The target is an SRPBCC family protein from Actinomycetes: MPEIARRRRTQPPPPHIVYQALIDPDRDPRRPWLILHEDEQRPEVAEMVEPALVVWTSIWPWRRDARIGFELSGSRRSSTTVCWILTVDDPVPDDETILRMRKRVNELINANLRSTFGQ

The starting binder is a nanobody (VHH): QWQLVESGGGLVQAGGSLRLSCTASGFTVSSYPMGWYRQTAGNEREWVAFIATFGLIIYADSVKGRFTISRDNAKNTVYLQMNSLKPEDTAVYYCAAVVKGGLSQTQYWGQGTPVTVSS

Predicted complex (target, then binder):
Amino acid sequence: MPEIARRRRTQPPPPHIVYQALIDPDRDPRRPWLILHEDEQRPEVAEMVEPALVVWTSIWPWRRDARIGFELSGSRRSSTTVCWILTVDDPVPDDETILRMRKRVNELINANLRSTFGQ
Amino acid sequence: QWQLVESGGGLVQAGGSLRLSCTASGFTVSSYPMGWYRQTAGNEREWVAFIATFGLIIYADSVKGRFTISRDNAKNTVYLQMNSLKPEDTAVYYCAAVVKGGLSQTQYWGQGTPVTVSS
Repeated sequence: MPEIARRRRTQPPPPHIVYQALIDPDRDPRRPWLILHEDEQRPEVAEMVEPALVVWTSIWPWRRDARIGFELSGSRRSSTTVCWILTVDDPVPDDETILRMRKRVNELINANLRSTFGQ
Repeated sequence: QWQLVESGGGLVQAGGSLRLSCTASGFTVSSYPMGWYRQTAGNEREWVAFIATFGLIIYADSVKGRFTISRDNAKNTVYLQMNSLKPEDTAVYYCAAVVKGGLSQTQYWGQGTPVTVSS
């Protein structure tokens, strides 16, 4: 499956906390973060290896073959390096579509989810 | 009936190499995340390397650049090539398949293959 985007960034809590947030996004209803647009759908967890790997199904109903893989690295007492990888089947979307898809994953993970950690 | 059989462990000098093999029966290794855990005496099993069904590979920080995981679908086998071995790599190495069940996971294990790295 072709990779069309990836991004590596640090999240404050250790991997087991980031893992739990990714497998159960509604676990803390006081801090919602998986805020989807009207043209998006809630992802499901397709694969998991606690605390290092989570794979989501697509958030795009018009591109259901997309997968978002999350590699989580760090120790139990450290922050987490989160590398998310976006893959699709052929045909690969055009560049404008890829940029919009990348922007959405950035907003959900690198902005929304990140804002739920700490004060 | 699912079985995982590890082989290739042994005694090796620091700086040496070993290749571990894990042959599956009862299921196809490409259908689940497959990988390796290791366990030292008195400690919990820790994940080492995994390969997701769509090909994403993850490594624990302690082995990055030294270990390589691979999958041979024709032989229904997963390998762990361990290079530049250190005494700290001494452990029993377990092959695992991870099966998702809702928000939880079930791990299927082999019996393990011991690896001893002498200084």

The site lies mostly on the target's β-strands, where hydrophobic M48, V49, A52, L53, V55 and I85 sit among acidic E47 and E71, with V45 and E50 in adjoining loops. Residues are numbered sequentially along each chain, without an antibody scheme. All structures and binding changes here come from a computational model's assessment of each variant's interface, and none is measured.

## Trial 1: Q105W

Can you say whether Q105W, in CDR3, hurts or helps binding? It is predicted to hurt badly. Glutamine rests against target M48 and hydrogen-bonds to the backbone of E50. Tryptophan touches target E47 and M48 but loses that bond, and its large ring probably suits this spot poorly. The starting design remains the running best.

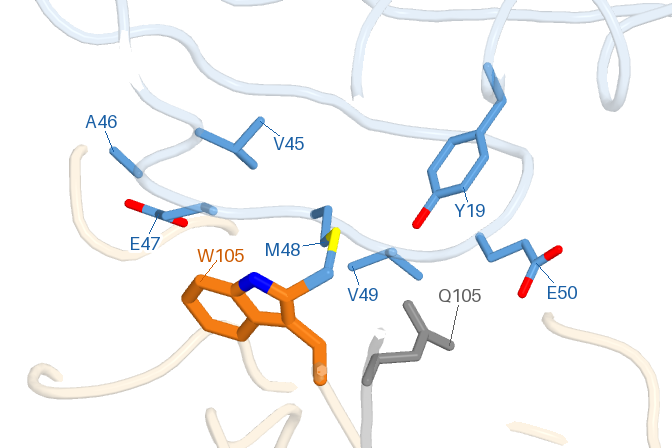
Q105W near target E47, M48, V49 and E50, with the old side chain gray, the new one orange and the target's residues blue. These views use one predicted model apiece and draw its polar contacts as dashes; some don't hold up in repeat predictions, and the text doesn't count them.

## Trial 2: P33V, I57T and Q105H

Do P33V, I57T and Q105H together help or hurt? They help, the model predicts, and all three are carried forward. In CDR1, V33 meets target E47 and L53, where proline met E47 and V49. H105 keeps both the M48 contact and the bond to the target's E50 backbone, and adds V49. CDR2 position 57 only grazes target E71 either way.

Elsewhere, binder L56 reaches target G69, and binder K64 forms a salt bridge with target E71 while nearing the like-charged R8. No single replacement can be given the credit.

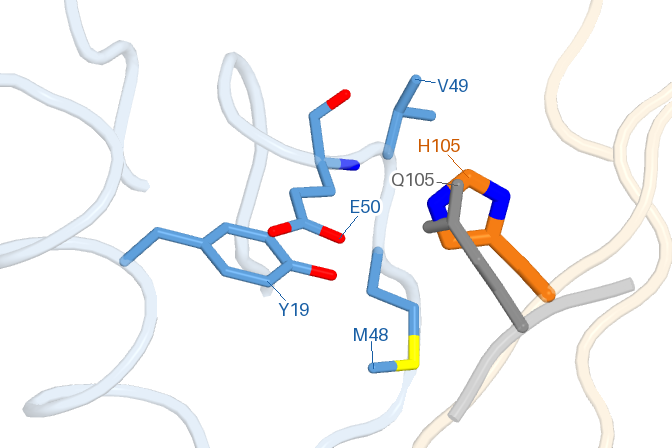
Q105H beside target M48, V49 and E50.

## Trial 3: S104T

Would the S104T variant bind better or worse than the running best? Neither, as predicted binding is about the same. Serine and threonine both merely brush target M48 from this CDR3 position, so the added methyl group seems to have little to work with. S104 stays.

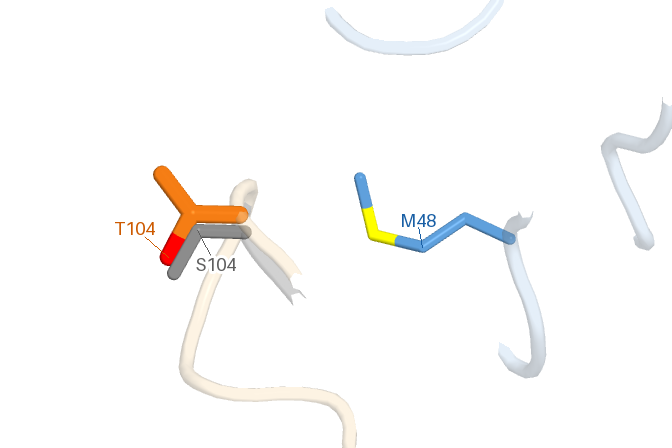
S104T next to target M48.

## Trial 4: V33L, H105F and Q107W

What do V33L, H105F and Q107W together do to binding? The model sees little difference, and none is kept. L33 trades target L53 for V49 while keeping E47. F105 lies along target V45 through M48 but cannot bond to the E50 backbone, and W107 finds no stable partner. The pose shifts, bringing binder W47 and I58 onto target V49 and taking I58 off target E71. Gains and losses may be cancelling.

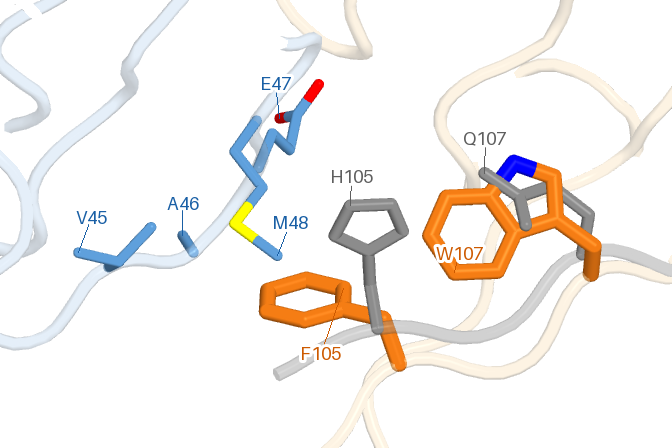
H105F and Q107W with target V45 through M48, the old binder laid onto the new pose.

## Trial 5: I58T

Does I58T, in CDR2, help or hurt? It hurts predicted binding severely, so I58 stays. Isoleucine lies against target A52, L53 and E71. Threonine hydrogen-bonds to E71 but lets go of the other two, and binder K64 loses its salt bridge. A new polar bond apparently cannot make up for a well-fitted hydrophobic side chain here.

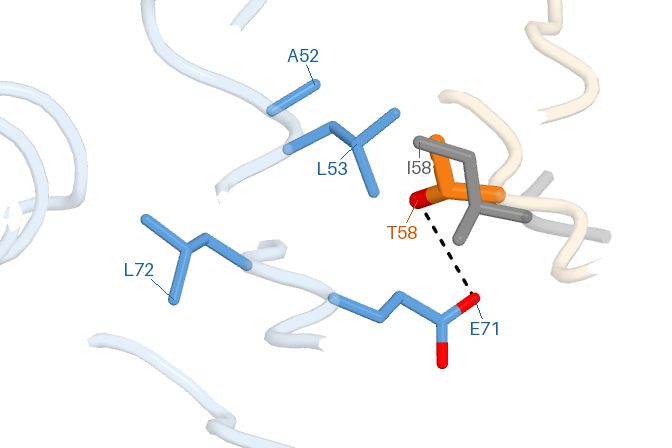
I58T among target A52, L53 and E71.

## Trial 6: K100R

Would K100R, in CDR3, bind better or worse than the running best? Better, by prediction, and it is carried forward. Both side chains hydrogen-bond to the backbone of target V45 and lean on V45 and M48. Arginine gives up target A46, and binder L56 leaves target G69, so the contacts do not explain the gain. Its broad guanidinium group may simply form the backbone bond more comfortably.

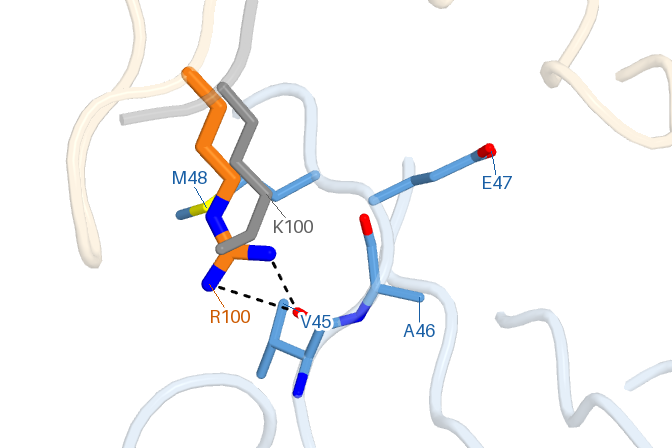
K100R alongside target V45, A46 and M48.

## Trial 7: V33W

Can you tell whether V33W hurts or helps? Modelled binding falls steeply, and V33 is retained. Valine nestles against target E47 and V49, whereas the tryptophan variant cannot be placed on the target with confidence. The large ring plausibly has no room, though there are no reliable new contacts to confirm that.

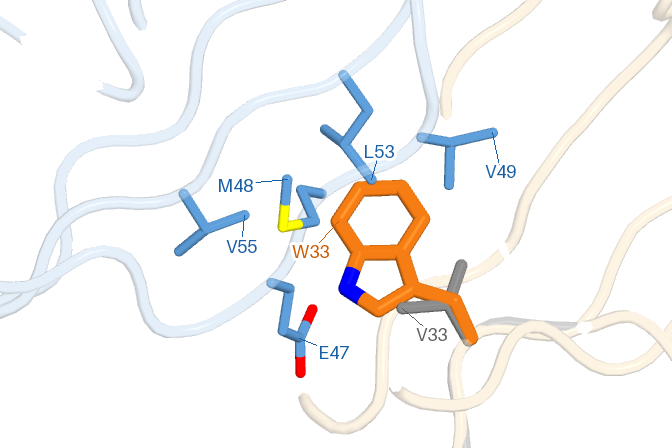
V33W laid onto the earlier design's pose, near target E47, V49 and L53.

## Trial 8: Q107A

Does Q107A help or hurt? Neither, according to the model. This CDR3 glutamine only skims target V49, and alanine makes no lasting contact. Binder V33 picks up target L53 again, without evident benefit. The glutamine side chain seems to contribute little, and the running best is unchanged.

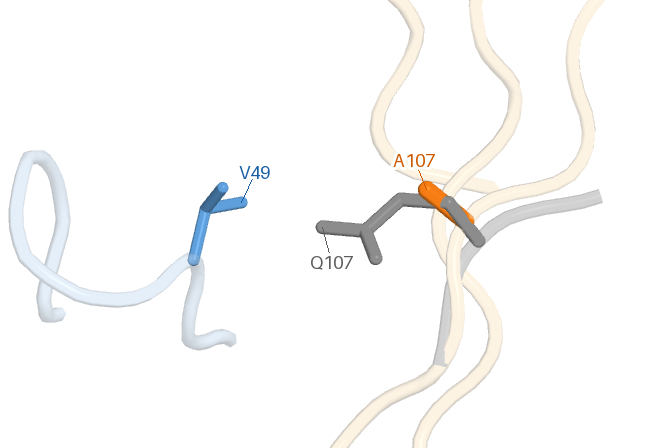
Q107A near target V49.

## Trial 9: L56V

Would the L56V variant bind better or worse than the running best? Worse, the model predicts, so L56 stays. Both residues touch target I85 from CDR2, and binder V33 gains target L53, so the contacts offer no clear cause. Valine is shorter and may cover I85 less snugly.

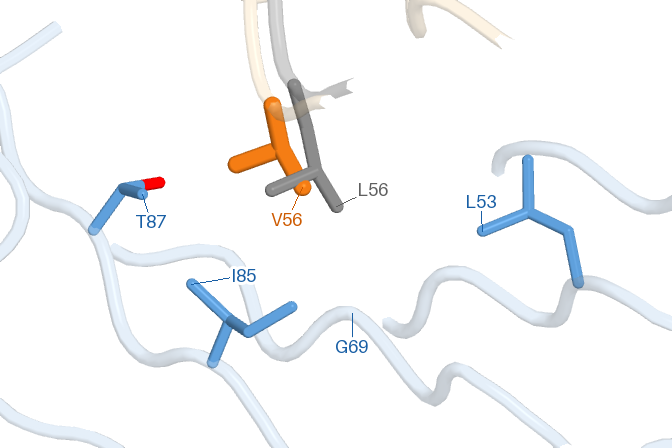
L56V with target L53, G69, I85 and T87.

## Trial 10: Q107I

Would you expect Q107I to hurt or help binding? It helps in the prediction and joins the running best. Glutamine's faint touch on target V49 gives way to no consistent contact at all. Elsewhere, binder V33 gains target L53, binder F50 gains target A52, and binder D61 approaches the like-charged target E71. Any benefit is probably indirect, perhaps through the way a β-branched residue shapes CDR3.

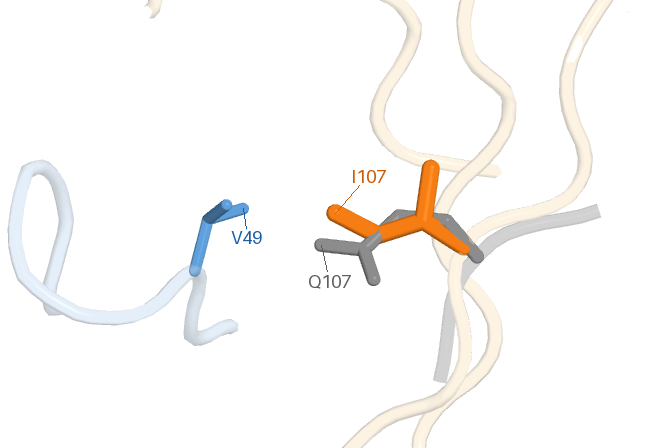
Q107I near target V49.

## Trial 11: A52T

Does A52T, in the binder's CDR2, help or hurt? Neither, since computed binding hardly moves. Alanine scarcely reaches target E47, while threonine settles against E47 and L53. More contact does not automatically make a better interface, and the binder keeps its alanine.

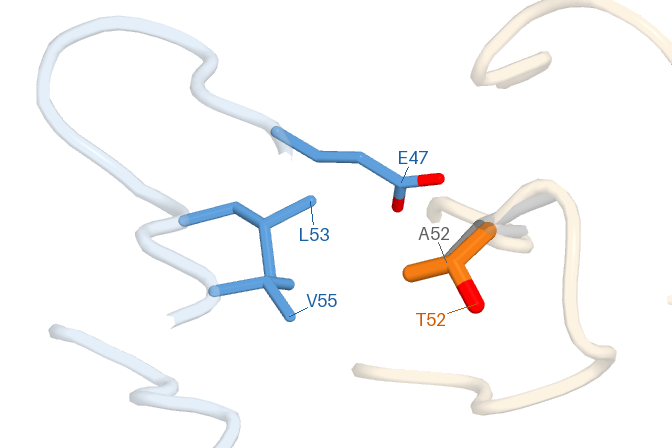
Binder A52T facing target E47, L53 and V55.

## Trial 12: V33S

Would V33S bind better or worse than the running best? Far worse, by prediction, and it is dropped. Valine covers target E47, V49 and L53, and serine exchanges all that packing for a hydrogen bond to E47. Binder F50 also loses target A52. Taken with the tryptophan result, this suggests that position 33 needs a hydrophobic side chain of moderate size.

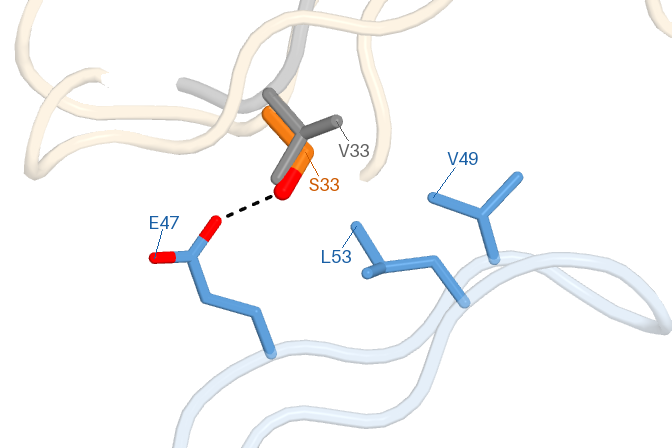
V33S among target E47, V49 and L53.

## Trial 13: A52S, I58T and H105E

Can you say whether A52S, I58T and H105E together hurt or help? They are predicted to hurt greatly, and none is kept. Binder S52 makes only glancing contacts, and T58 loses target L53. E105 holds the bond to the target's E50 backbone but loses M48, and brings negative charge to an acidic surface. Binder Y59 and K64 lose their backbone hydrogen bond and salt bridge, respectively, to target E71. I58T was very costly alone, so the others' share is unclear.

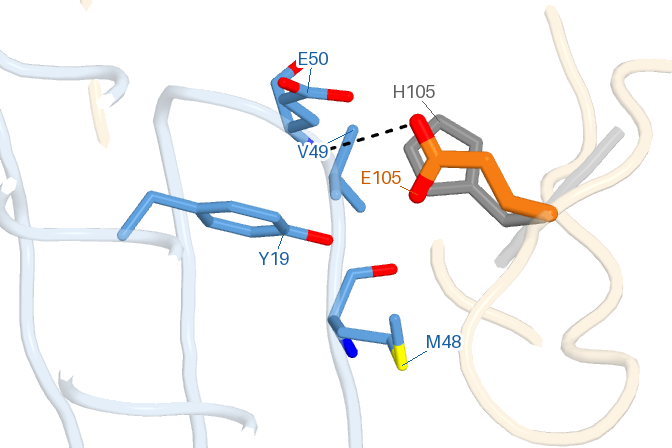
H105E beside target M48, V49 and E50.

## Trial 14: I58Y

Does I58Y help or hurt? It hurts modelled binding heavily, and I58 remains. Tyrosine keeps target L53 and E71, leaves A52, and stretches to V55, G69 and I85. Meanwhile binder V33 comes off target V49 and L53, and binder T53 no longer packs against target E47. The ring seems to win its contacts by disturbing the fit elsewhere.

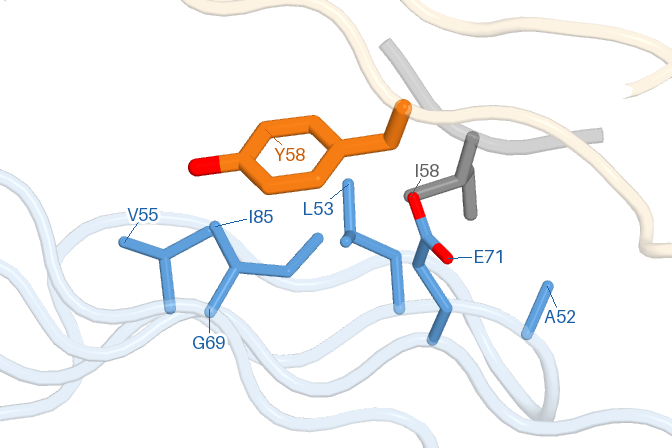
I58Y with target A52, L53, V55, G69, E71 and I85.

## Trial 15: V98I

Would V98I, in CDR3, bind better or worse than the running best? It is expected to bind about as well. Valine and isoleucine both sit on target V49, so the extra carbon appears to be tolerated without finding a new partner. V98 stays.

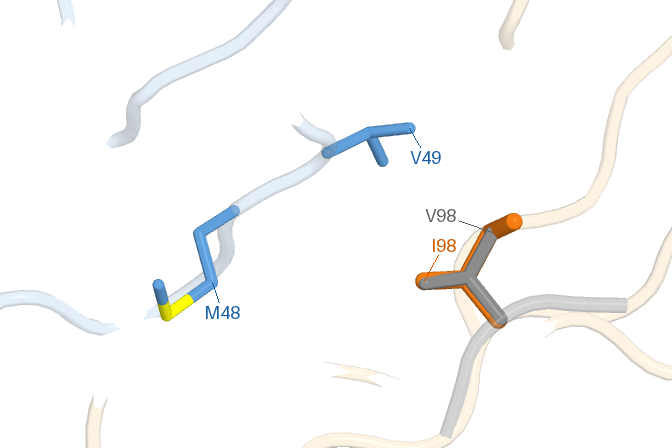
V98I next to target M48 and V49.

## Trial 16: V33P, R100K and T106K

What happens to binding with V33P, R100K and T106K together? The model predicts a large loss, and all three are discarded. P33 keeps target E47 and V49 but misses L53. K100 still touches target V45 and M48 but lacks the backbone bond, while position 106 has no firm contact before or after. Binder Y59 also loses its bond to target E71. Undoing two earlier replacements is a likely cause, though the effects cannot be separated.

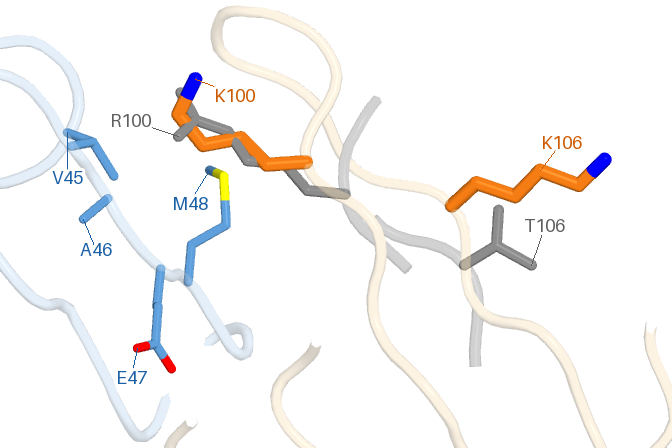
R100K and T106K with target V45 through M48.

## Trial 17: V98W

Does V98W help or hurt? It is computed to hurt a great deal, so valine is kept. Tryptophan spreads from target V49 onto M48 and E50, but binder V33 loses target L53 and binder F50 loses target A52. A space that accepts isoleucine probably cannot take an indole without displacing its neighbours.

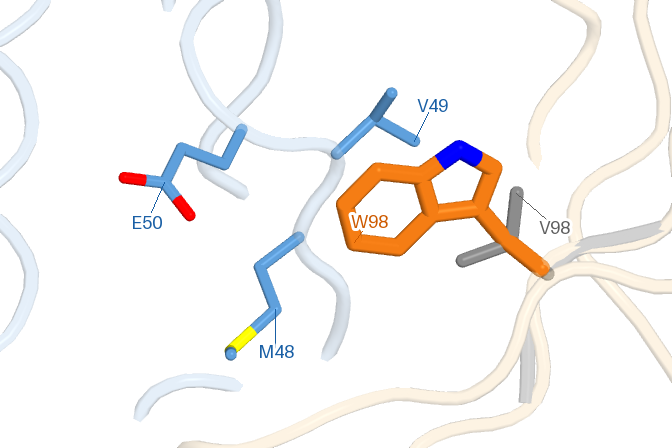
V98W against target M48, V49 and E50.

## Trial 18: F54I

Would F54I, in CDR2, bind better or worse than the running best? Much worse in the model, and F54 stays. Phenylalanine spans target M1, E47, V55 and R67, while isoleucine drops E47 and adds I85 and T87. The pose shifts, and binder V33, F50 and Y59 lose their links to target V49, A52 and E71, respectively. The flat aromatic ring may help set the binder's orientation.

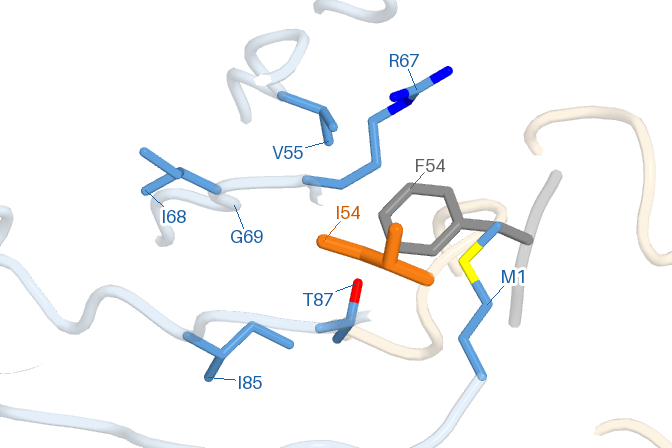
F54I among target M1, V55, R67, I85 and T87.

## Trial 19: F50W

Can you judge whether F50W, in CDR2, hurts or helps? Predicted binding drops sharply, so F50 is retained. Phenylalanine touches target V49 and A52, but tryptophan keeps only V49. Binder F54 loses target R67, and binder Y59 loses its bond to target E71. The larger ring likely disturbs how CDR2 sits on the strands.

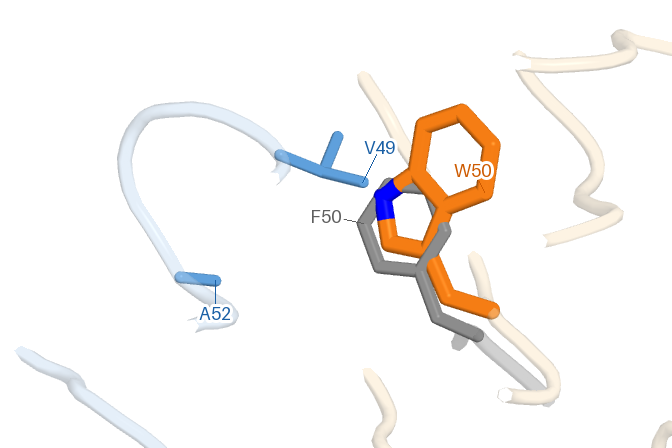
F50W beside target V49 and A52.

## What this target wants

The best design overall carries P33V, I57T, K100R, Q105H and Q107I. It is predicted to bind far better than the start, with a confidently modelled interface.

Its sequence is: QWQLVESGGGLVQAGGSLRLSCTASGFTVSSYVMGWYRQTAGNEREWVAFIATFGLTIYADSVKGRFTISRDNAKNTVYLQMNSLKPEDTAVYYCAAVVRGGLSHTIYWGQGTPVTVSS

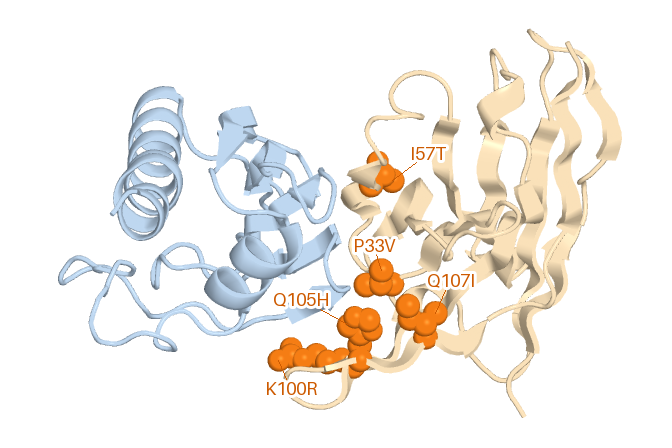
The whole final complex, with the target pale blue, the binder pale orange and the side chains that differ from the start as orange spheres.

The predictions favor closely fitted hydrophobic side chains over target V49, A52, L53, V55 and I85. On the binder, that means a modest aliphatic residue such as valine at 33, phenylalanine at 50 and 54, leucine at 56, isoleucine at 58, and valine or isoleucine at 98. Isoleucine is also favored at 107, for reasons that direct contacts do not reveal.

Around that core, they favor hydrogen bonds to the target's backbone, from arginine at 100 to target V45 and from histidine at 105 to target E50, although the histidine was only tried alongside other replacements. The best design also bonds binder T53 to target E47, and binder Y59 and K64 to target E71.

They argue against tryptophan at binder positions 33, 50, 98 and 105, tyrosine at 58, and smaller branched residues at 54 and 56. They also disfavor trading hydrophobic packing at 33 or 58 for a hydrogen bond to a glutamate. On this surface, a side chain that leaves its neighbours well seated tends to fare better than one that simply touches more of the target.